A methionine sits at the very start of our target chain, and several side chains of the starting binder gather around it. The target is DNA mismatch repair protein MutT, from Bacillota.

Here is its sequence: MLKYNLCYIKQGNQVLLLNRDYPGWMGCWNGVGGKLEPNESPRESMLREIQEETGLLHIDLRFKGLKTWSKADATGIGGLYLYVGFLPEHYVYPTPKRMEEGILDWKDLGWILHRDNLGVADNLPNSLRVAFADPRCYDHHSVFEGNRMIHESMTEIKPQLENDLIQRNEYLSKYRNRLL

And here is our starting design, a 94-residue minibinder: MKDKEIKKILALVADINAKPLEKILKGDDVKLTKKELKALKKKAKMAIKILEEDIEELDEEEDKEYIKMYKKVVKVLKELVKRIEETGSAKVVN

That methionine, target Met1, meets binder Asp54, Leu58, Tyr66 and Tyr70. The target site also includes Lys3, the stretch from Lys35 to Glu44, and a mostly helical patch around Asp164, Leu165 and Ile166. Every structure and binding outcome here is computed, not measured. We compare each variant with the best design so far, which we call the reference.

## R83S in helix 4

The R83S variant brings no predicted gain and no loss. Binder position 83 has no lasting contact with the target as either arginine or serine, so the interface presumably has little use for the long, charged side chain. The starting design remains the reference.

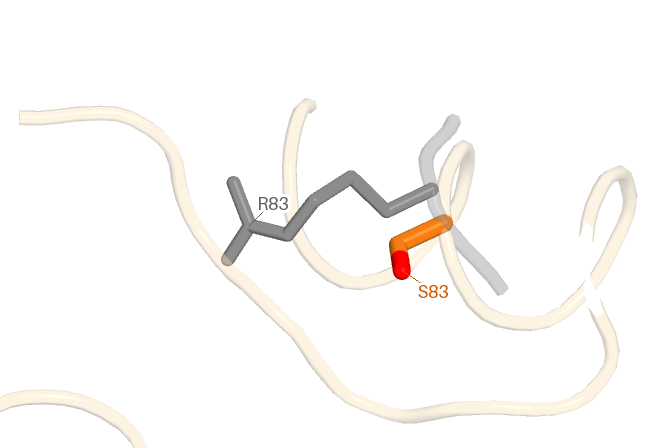
R83S, with the old side chain in gray and the new in orange; target residues, blue in these close-ups, are here too distant to appear. The close-ups each come from a single predicted structure, whose polar contacts are dashed; the text goes by what most predictions agree on, which may be fewer bonds.

## I16P+M69F in a loop and helix 4

The I16P+M69F change helps predicted binding. Binder Met69 rests against target Pro38, whereas Phe69 covers both Pro38 and Asn39. Aromatic rings often stack well on proline, which may be the advantage here.

In the binder's loop, neither Ile16 nor Pro16 holds a steady target contact in this comparison, although neighboring Asp15 stops pressing against target Asp164, a like charge. Because the substitutions arrive together, we cannot divide the credit. Both go into the new reference.

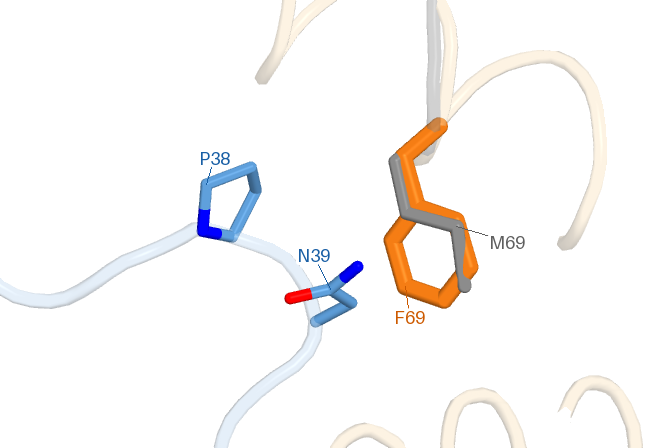
M69F beside target Pro38 and Asn39.

## F69A in helix 4

Predicted binding strength for F69A is lower than for the reference. Alanine only grazes target Pro38 and Asn39, where the ring lies snugly. Elsewhere, binder Ala11 picks up target Glu40, binder Ala14 picks up target Asn163, and binder Tyr66 trades target Lys3 for Lys35. These additions apparently cannot replace the ring's packing, and we keep Phe69.

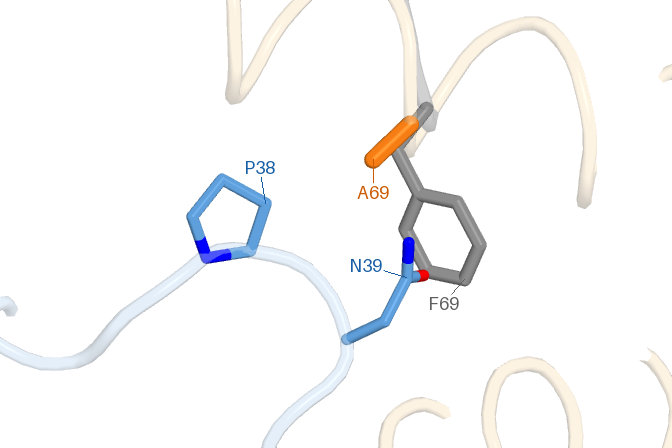
F69A with target Pro38 and Asn39.

## D54M in helix 3

For D54M, the computed call is worse binding. Both aspartate and methionine lie against target Met1, while binder Tyr66 loses touch with target Lys3. You might expect two methionines to suit each other, and the contacts do not clearly explain why this pairing disappoints. Aspartate's shorter length or its charge may matter, so Asp54 stays.

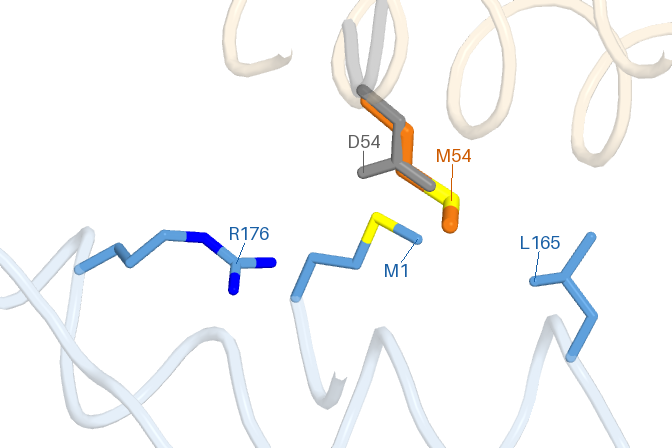
D54M with target Met1, Leu165 and Arg176.

## K8Y+D54V in helices 1 and 3

The K8Y+D54V variant is one to drop: it is predicted to bind far worse. In the reference, binder Lys8 leans on target Asn39 and binder Asp54 on target Met1. The variant cannot be placed reliably on the target, so we have no new contacts to read. Tyrosine adds bulk, and valine removes a charge and tends to fit helices poorly, but either or both could be responsible.

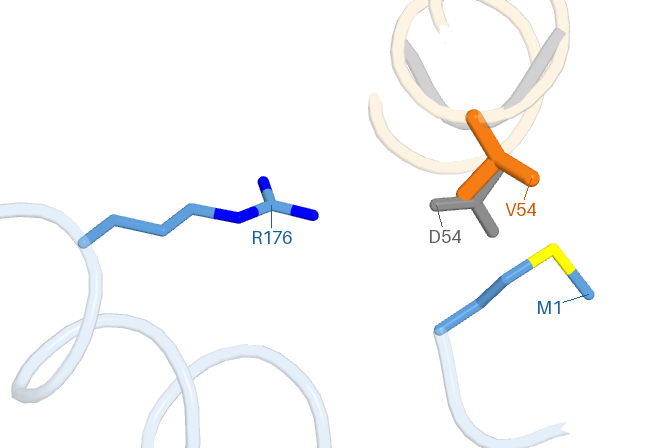
D54V, with the variant overlaid on the earlier design's pose, near target Met1 and Arg176.

## D63G in helix 4

The D63G change hurts predicted binding badly. Binder Asp63 forms salt bridges with target Lys3 and Lys35, and glycine keeps no steady contact at all. Binder Glu57 also loses its salt bridge to target Arg176, and binder Tyr66 comes off target Lys3. The likeliest cause is the missing carboxylate, which ties together lysines from separate parts of the target chain. We retain Asp63.

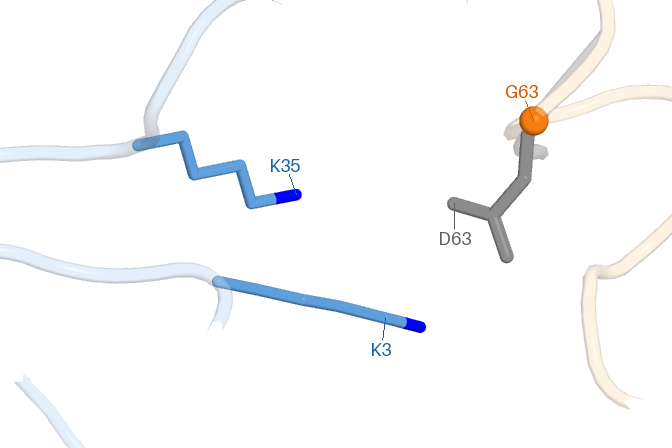
D63G with target Lys3 and Lys35.

## K43E in helix 3

Modelled binding strength for K43E seems level with the reference. Lysine and glutamate both rest on target Ile166. That contact probably uses the hydrocarbon part of each side chain, which would explain why reversing the charge at the tip matters so little. The reference is unchanged.

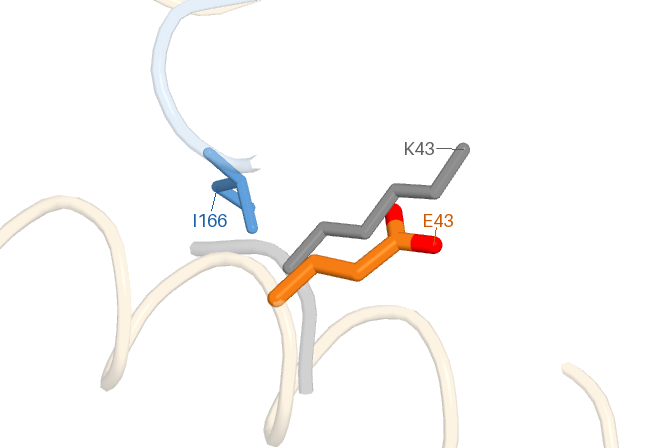
K43E beside target Ile166.

## D63S in helix 4

For D63S, the predicted call is far worse binding. The variant's position on the target is too uncertain to assign contacts. Serine is polar and less flexible than glycine, but it cannot reproduce the salt bridges from binder Asp63 to target Lys3 and Lys35. Together, the two replacements suggest that negative charge is what counts here, and Asp63 stays.

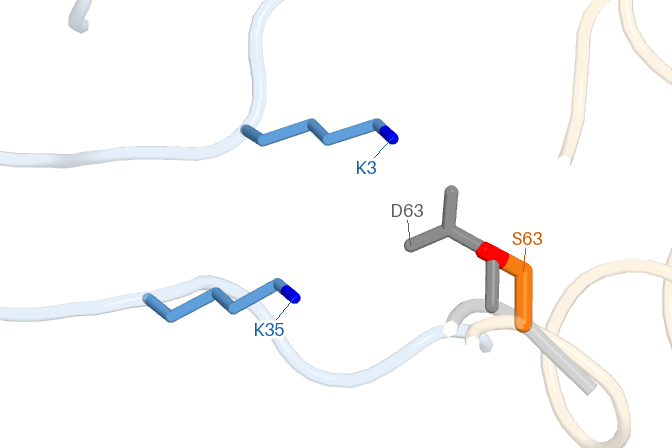
D63S with target Lys3 and Lys35.

## K8N in helix 1

The K8N variant neither gains nor loses in predicted binding. Asparagine sits against target Asn39 just as lysine does, so a positive charge seems unnecessary at binder position 8. That does not tell us whether the much larger tyrosine in K8Y+D54V is tolerated. We continue with Lys8.

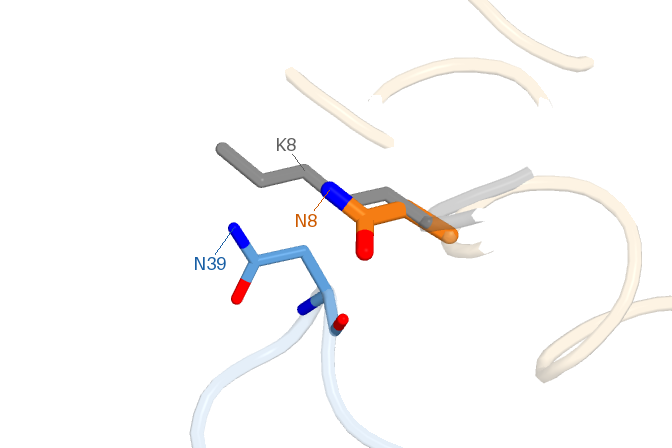
K8N beside target Asn39.

## F69L in helix 4

The F69L change sharply weakens predicted binding. Leucine keeps the contact with target Pro38 but gives up Asn39, and binder Tyr66 loses target Lys3. Being hydrophobic is apparently not enough, and the ring's flat shape and reach may be what this loop favors. The contacts do not explain why leucine costs even more than alanine. Phe69 remains.

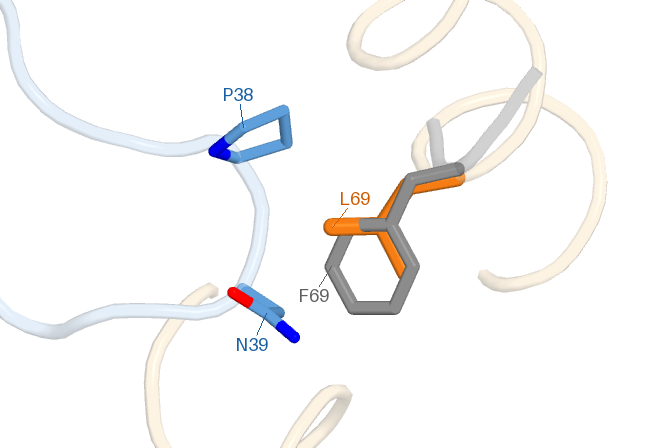
F69L with target Pro38 and Asn39.

## A14D in a loop

Computed binding strength for A14D is about level with the reference, so we keep Ala14. Either side chain merely brushes target Asn163, suggesting a position on the rim of the interface. Notice that binder Tyr66 loses target Lys3 here too, so that loss alone is unlikely to explain the earlier setbacks.

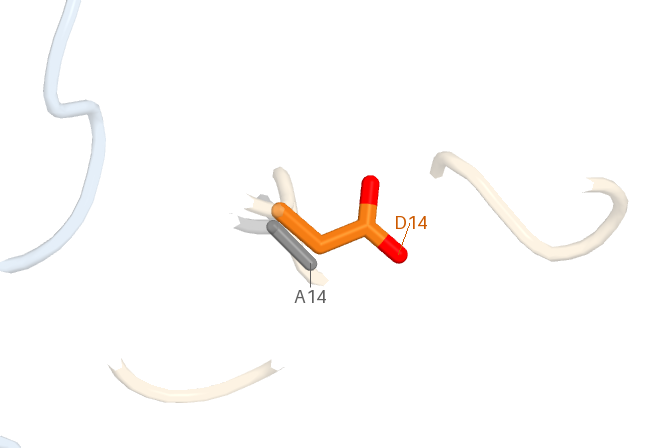
A14D, with no target residue near enough to be drawn.

## K43R in helix 3

For K43R, the computed call is better binding. Arginine preserves lysine's packing against target Ile166 and adds a salt bridge to target Asp164. Since lysine and glutamate fare alike here, positive charge alone seems insufficient. Arginine's longer reach and broad guanidinium group probably bring the charge to where it can pair. Arg43 joins the reference.

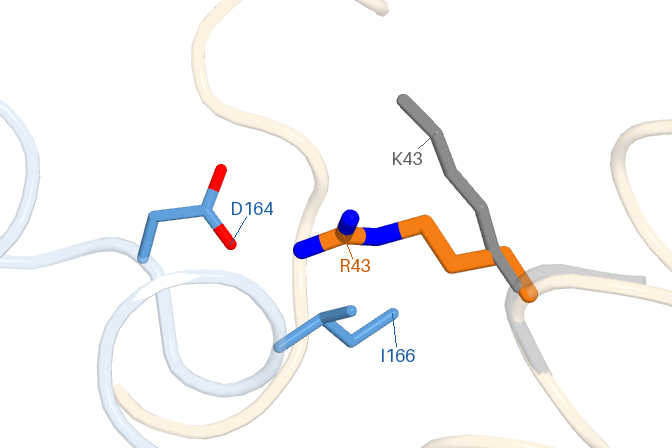
K43R with target Asp164 and Ile166.

## A11N in helix 1

The A11N variant is a keeper, predicted to bind the target better. Binder Ala11 simply rests against target Ser41. Asparagine keeps that contact and adds hydrogen bonds to target Glu44 and the backbone of target Asn39. Binder Lys7 also gains a salt bridge with target Glu44. A small amide seems well matched to this polar stretch, offering bonds that a methyl group cannot. We carry Asn11 forward.

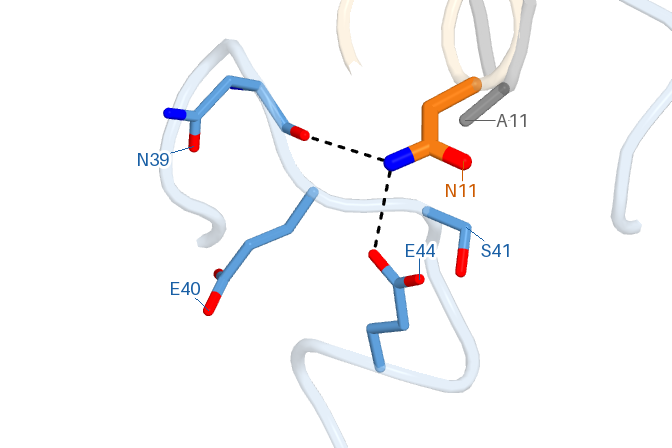
A11N among target Asn39, Glu40, Ser41 and Glu44.

## E65V+F69Y in helix 4

The E65V+F69Y change greatly hurts modelled binding. Binder Val65 settles against target Pro38, which Glu65 only skims, and binder Tyr69 covers target Pro38 and Asn39 as phenylalanine does. Meanwhile, binder Pro16 loses the contact it has with target Asp164 in the current reference, and binder Tyr66 loses target Lys3.

These shifts do not readily explain so large a fall. The added hydroxyl could be awkward to accommodate, or the glutamate-to-valine swap could be costly. We cannot separate them, and neither is kept.

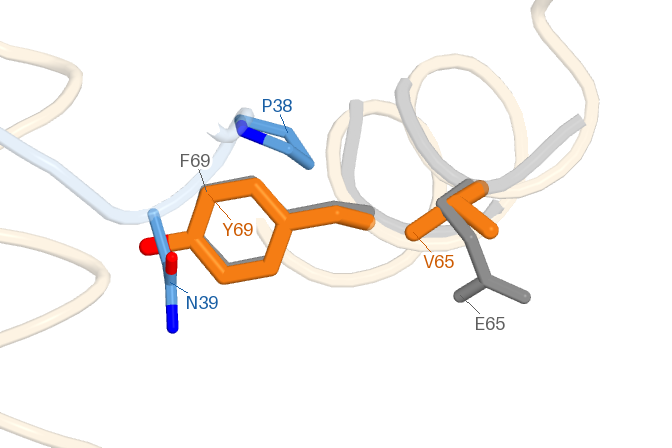
E65V+F69Y with target Pro38 and Asn39.

## L58M in a loop

Predicted binding strength for L58M seems level with the reference. Methionine lies against target Met1 as leucine does, and binder Tyr66 parts from target Lys3 without evident cost. Either hydrophobic side chain appears adequate here, and Leu58 stays.

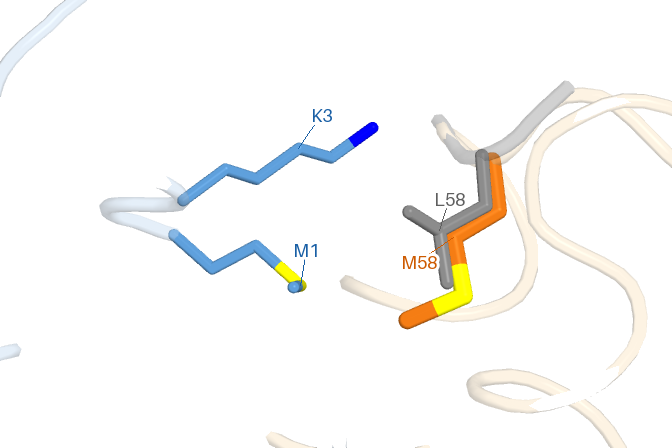
L58M with target Met1 and Lys3.

## What this target wants

Our best design is the starting binder with A11N+I16P+K43R+M69F, and it is predicted to bind far better than the start, with a confidently modelled interface.

Here is its sequence: MKDKEIKKILNLVADPNAKPLEKILKGDDVKLTKKELKALKKRAKMAIKILEEDIEELDEEEDKEYIKFYKKVVKVLKELVKRIEETGSAKVVN

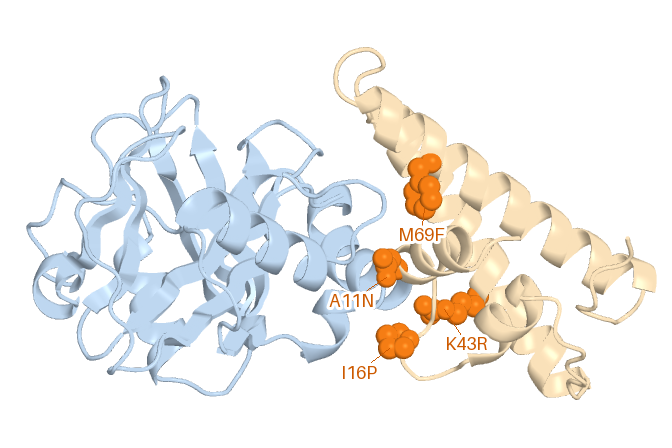
The whole final complex, with the target in pale blue, the binder in pale orange and the side chains that differ from the start as orange spheres.

On binder helix 4, the predictions favor aspartate at 63 to bridge target Lys3 and Lys35, and phenylalanine at 69 to cover target Pro38 and Asn39. Between them, binder Tyr66 hydrogen-bonds to the backbone of target Leu36 and joins binder Asp54, Leu58 and Tyr70 around target Met1.

On helix 1, they favor asparagine at 11, bonding to target Asn39 and Glu44. On helix 3, they favor arginine at 43, reaching target Asp164 while resting on Ile166. Binder Met46, Ile50 and Leu51 cover the hydrophobic patch at target Leu165 and Ile166, although no variant tests them or the two tyrosines. Binder Pro16 is never tested alone, while positions 8, 14, 58 and 83 tolerate the single substitutions tried.

The predictions argue against removing the binder's charge at 63, replacing the ring at 69 with alanine or leucine, putting methionine at 54, or using the pairs K8Y+D54V and E65V+F69Y. They favor keeping the existing packing while adding polar groups that can reach a specific partner on the target.